Biochemist: The target is tail completion protein gp17, from Enterobacteriaceae: MTEADIYLPLSGLAGGQVYPYVAPLSPDGNVSISPPWLVFSLPQENSADVFCGAAESMTTIQIDVYALTVDDARELRRLAIDALTTLGITEIRKYQDYEPDSRLYRSTFEASITW

The starting nanobody, numbered sequentially along its chain, is: QVQLQESGGGLVQPGGSLRLSCAASGRSISNFAASWFRQAPGKEREFVATASPNGDIKFYADSVQGRFTVSRDNAKNTVYLQMNSLKPEDTAVYYCAIIEAISTFSSTEYWGQGTQVTVSS

Structural biologist: Every structure here, and every gain, loss or lack of effect, is computed rather than measured.

Biochemist: What does F105L do in the nanobody's CDR3?

Structural biologist: F105 rests against the target's helical residues D72, E75, L76 and L79. The change is strongly disfavored by the calculation, and no reliable pose emerges. Leucine keeps the hydrophobic character but probably cannot cover that surface as a broad ring does.

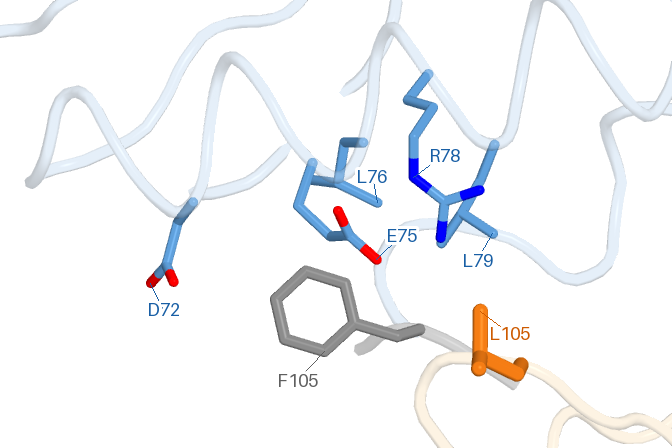
F105L laid onto the earlier pose near target D72, E75, L76 and L79, with the old side chain gray, the new one orange and target residues blue. Each close-up shows one of several predicted models, with close polar atoms joined by dashes; a bond that most other predictions lack is treated as absent in the text.

Biochemist: How about F59K together with S107L?

Structural biologist: In CDR2, F59 contacts target E3, A4, Y7 and P20, while S107 in CDR3 lies against target G12. Predicted affinity falls sharply, leaving the binder's placement uncertain. Losing the ring or crowding the glycine could each be responsible.

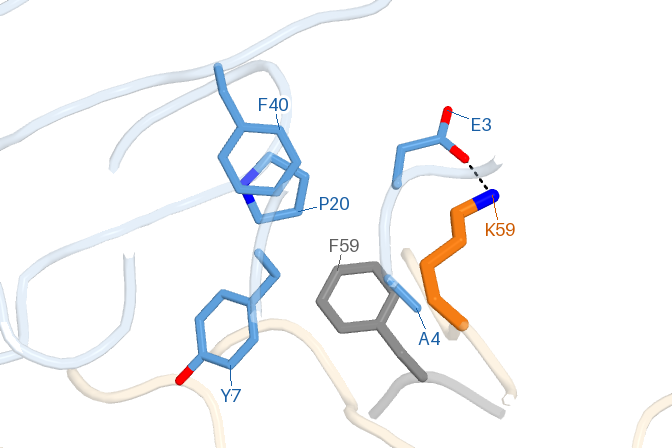
F59K with target E3, A4, Y7, P20 and F40.

Biochemist: And F59Y alone?

Structural biologist: That adds a hydroxyl to the ring touching target Y7 and P20. Predicted binding is reduced, with no dependable pose. The site may lack room or a hydrogen-bond partner for that group.

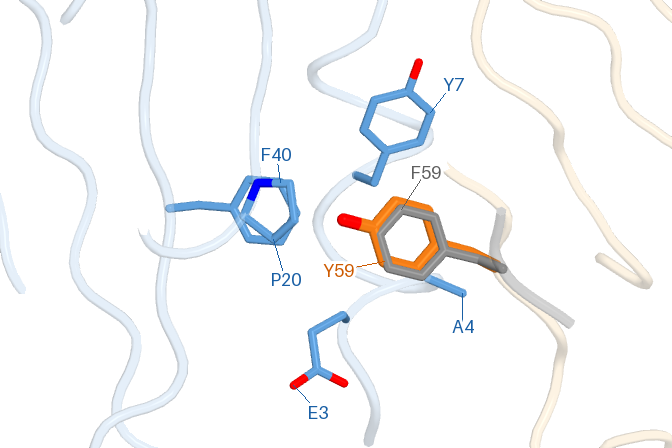
F59Y beside target E3, A4, Y7, P20 and F40.

Biochemist: What happens with S103F?

Structural biologist: S103 in CDR3 only grazes target G12 and G15. The change is predicted to destabilize the complex greatly, and the pose becomes doubtful. Such light contacts don't explain that, though a bulky ring might disturb CDR3's shape.

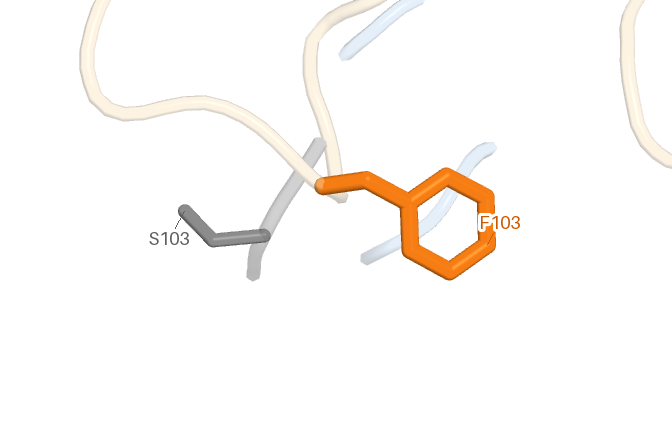
S103F laid onto the earlier pose, with no target residue close enough to draw.

Biochemist: What about F105V?

Structural biologist: It replaces the ring lying on target L76, L79 and their acidic neighbors. Predicted affinity falls, without a trustworthy pose. Valine presumably covers too little, although the shorter side chain costs less than leucine, so size alone isn't the explanation.

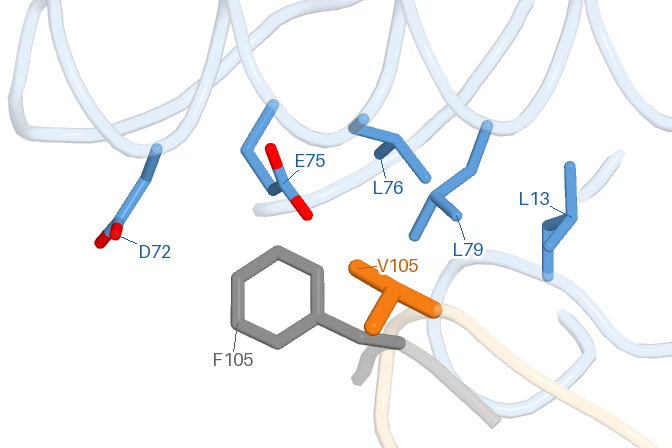
F105V with target L13, D72, E75, L76 and L79.

Biochemist: Suppose F59I and F105Y come together?

Structural biologist: Both phenylalanines go, one from the target's Y7 patch and one from its L76 patch. Predicted binding is greatly reduced, and the binder cannot be placed with confidence. Both contacts may suffer, but tyrosine's own effect can't be separated out.

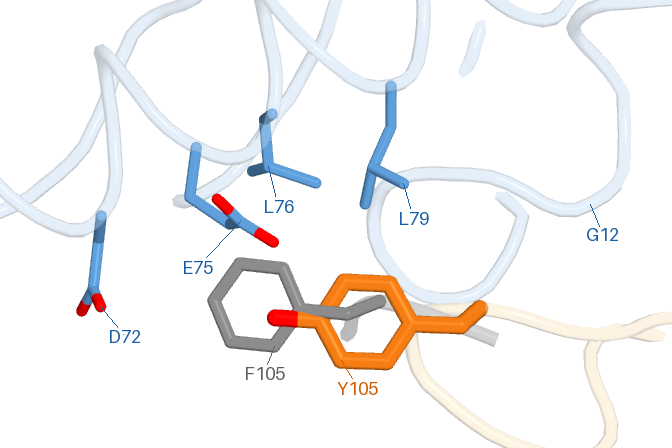
F105Y near target G12, D72, E75, L76 and L79.

Biochemist: How does S52V with F59H fare?

Structural biologist: S52 in CDR2 brushes target Y7, which F59 also contacts. The calculation strongly disfavors the pair and settles on no convincing pose. Histidine's smaller, more polar ring may suit this patch poorly, though valine could contribute.

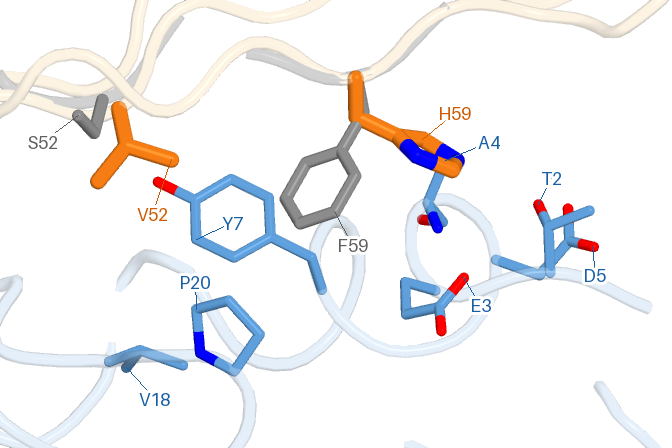
F59H and S52V laid onto the earlier pose near target E3, A4, Y7 and P20.

Biochemist: What does F105Q give?

Structural biologist: F105 touches the target's acidic D72 and E75 as well as two leucines. Predicted affinity drops steeply with glutamine, and the pose is unresolved. An amide can hydrogen-bond to acids, but that apparently cannot replace the ring's nonpolar packing.

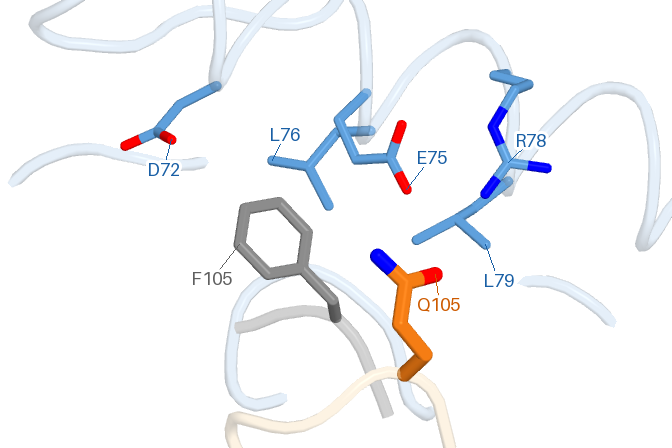
F105Q laid onto the earlier pose near target D72, E75, L76 and L79.

Biochemist: And S107E?

Structural biologist: The serine sits against G12 in a target loop. Glutamate is predicted to destabilize the complex severely, with no reliable arrangement. Packing against glycine means approaching the backbone, probably too closely for a long, charged side chain.

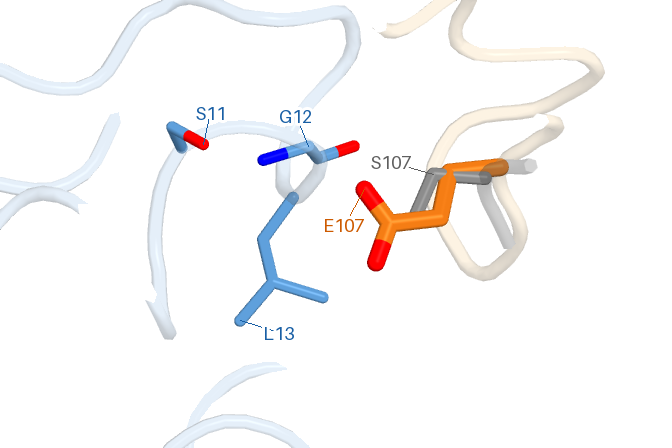
S107E beside target S11, G12 and L13.

Biochemist: Where does F59M land?

Structural biologist: It removes the ring from target E3, A4, Y7 and P20. Predicted binding is reduced, and the placement is uncertain. Methionine is hydrophobic but flexible, so together with tyrosine's result this suggests a preference for a flat, wholly nonpolar ring.

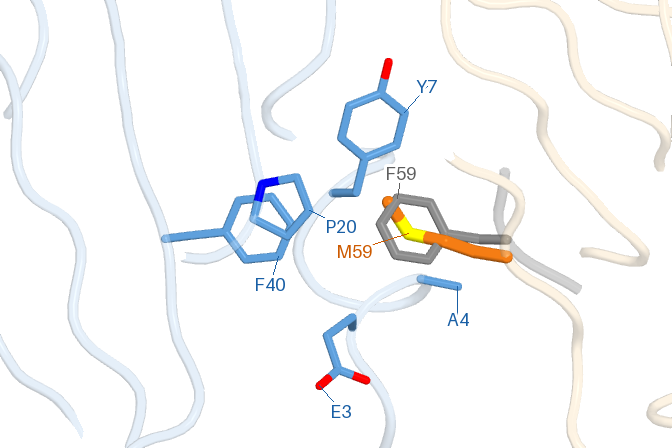
F59M with target E3, A4, Y7, P20 and F40.

Biochemist: What about S52R plus I99Y?

Structural biologist: S52 skims target Y7, and I99 in CDR3 lightly touches target L8, S11 and G12. The pair is heavily disfavored by the calculation and lacks a credible pose. Both replacements are larger, so either might crowd the interface.

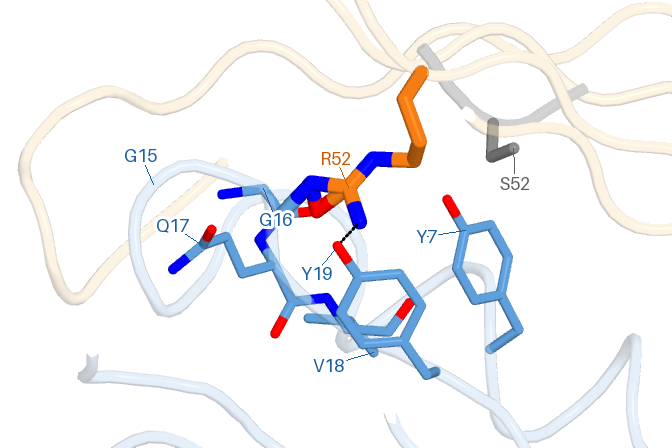
S52R near target Y7, G15, G16 and Y19.

Biochemist: And I57M with F59N?

Structural biologist: I57 in CDR2 lies on the target's strand residues Y19 and P20, sharing P20 with F59. Predicted affinity falls a long way, and no pose is dependable. Asparagine likely gives up the ring's packing, while methionine's share is unknown.

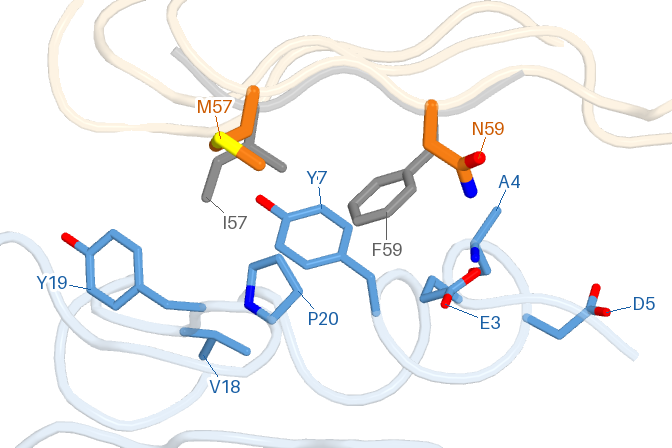
F59N and I57M laid onto the earlier pose near target A4, Y7, Y19 and P20.

Biochemist: What does A101P do?

Structural biologist: A101 in CDR3 rests on the target's loop residue G15. Predicted binding is improved, so this replaces the starting sequence as the working design. Proline keeps the same contact, and may help by stiffening CDR3 in a shape that fits.

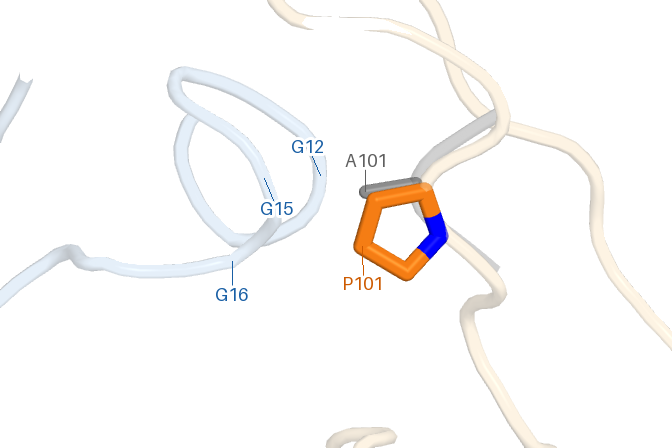
A101P beside target G12, G15 and G16.

Biochemist: How about F32S on that background?

Structural biologist: F32 in CDR1 makes no consistent contact with the target. Predicted affinity rises substantially, and the working design keeps the change. S32 has no lasting contact either, but neighboring A33 now meets target Y7. The effect seems indirect: removing the ring may let CDR1 settle closer.

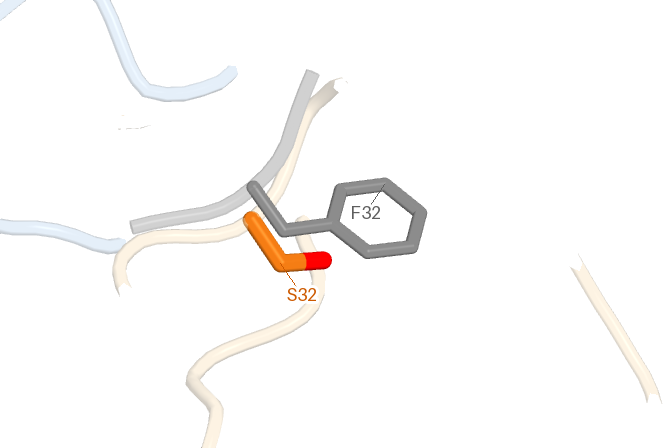
F32S, with no target residue close enough to draw.

Biochemist: What follows from A33P with F105N?

Structural biologist: A33 touches target Y7, and F105 covers target D72, E75, L76 and L79. Predicted binding is greatly reduced against the working design. P33 contacts target S11 instead, N105 retains only L79, and the binder's T104 trades target L76 for P36. The shrunken contact at 105 is a plausible cause, but proline may also matter.

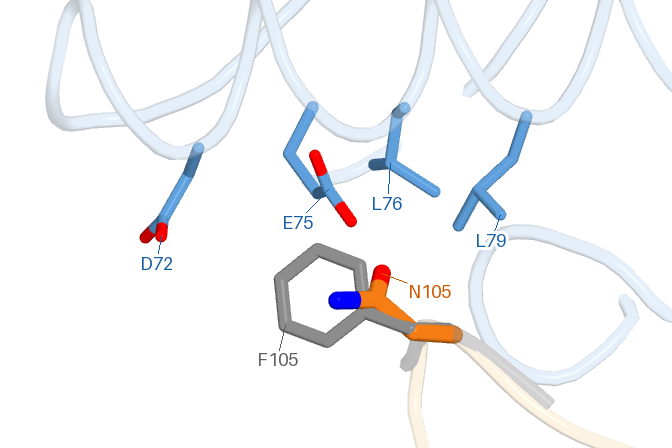
F105N with target D72, E75, L76 and L79.

Biochemist: And S52N with T104V?

Structural biologist: S52 grazes target Y7. T104 in CDR3 contacts target L76 and forms a backbone-to-backbone hydrogen bond with target A14. The pair is predicted to stabilize the complex, and joins the working design. N52 lightly touches Y7 and Y19. V104 keeps the hydrogen bond and packs against A14 and P36 instead of L76. Swapping a hydroxyl for a methyl may suit those nonpolar loop residues, but neither change can take the credit alone.

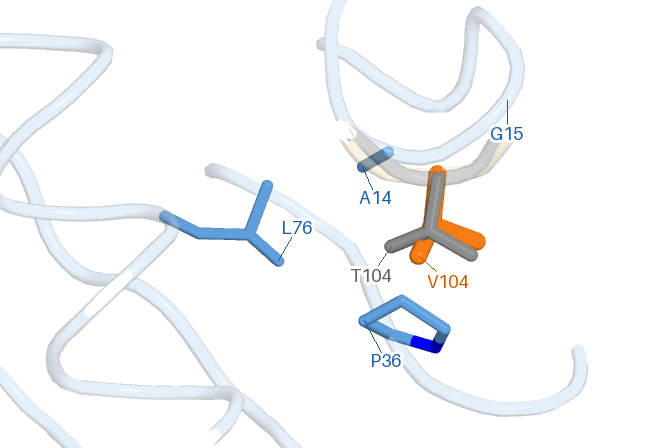
T104V among target A14, G15, P36 and L76.

Biochemist: Which design comes out best overall?

Structural biologist: The one carrying F32S, S52N, A101P and T104V. Its predicted binding is greatly improved over the start, and its modelled interface is confident: QVQLQESGGGLVQPGGSLRLSCAASGRSISNSAASWFRQAPGKEREFVATANPNGDIKFYADSVQGRFTVSRDNAKNTVYLQMNSLKPEDTAVYYCAIIEPISVFSSTEYWGQGTQVTVSS

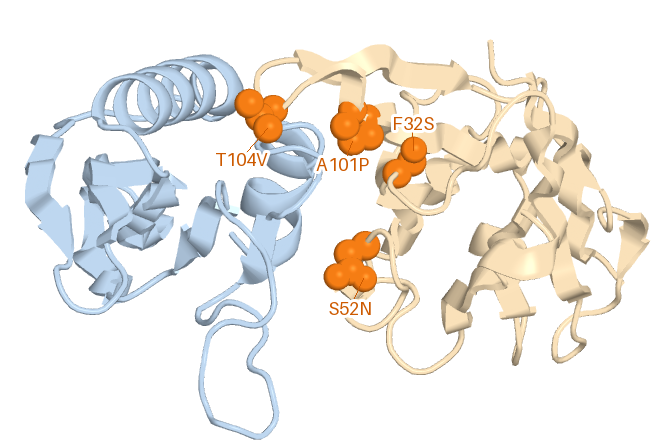
The whole final complex, target pale blue and binder pale orange, with side chains that differ from the start as orange spheres.

Biochemist: So what does this target want from a binder?

Structural biologist: The predictions favor two phenylalanines: F59 against target E3, A4, Y7 and P20, and F105 against target D72, E75, L76 and L79. Around the first, binder A33, T50, I57 and framework F47 add largely nonpolar contacts across target A4, Y7, L8, Y19 and P20.

Along the target's glycine-rich loop, they favor compact side chains: proline at 101, serine at 107, and a backbone hydrogen bond from 104, where valine does well alongside N52. Serine is preferred to phenylalanine at 32, although it makes no steady contact.

They argue against an aromatic ring at 103, glutamate at 107, and replacing F59 or F105. Even conservative changes such as F59Y and F105L lower predicted affinity.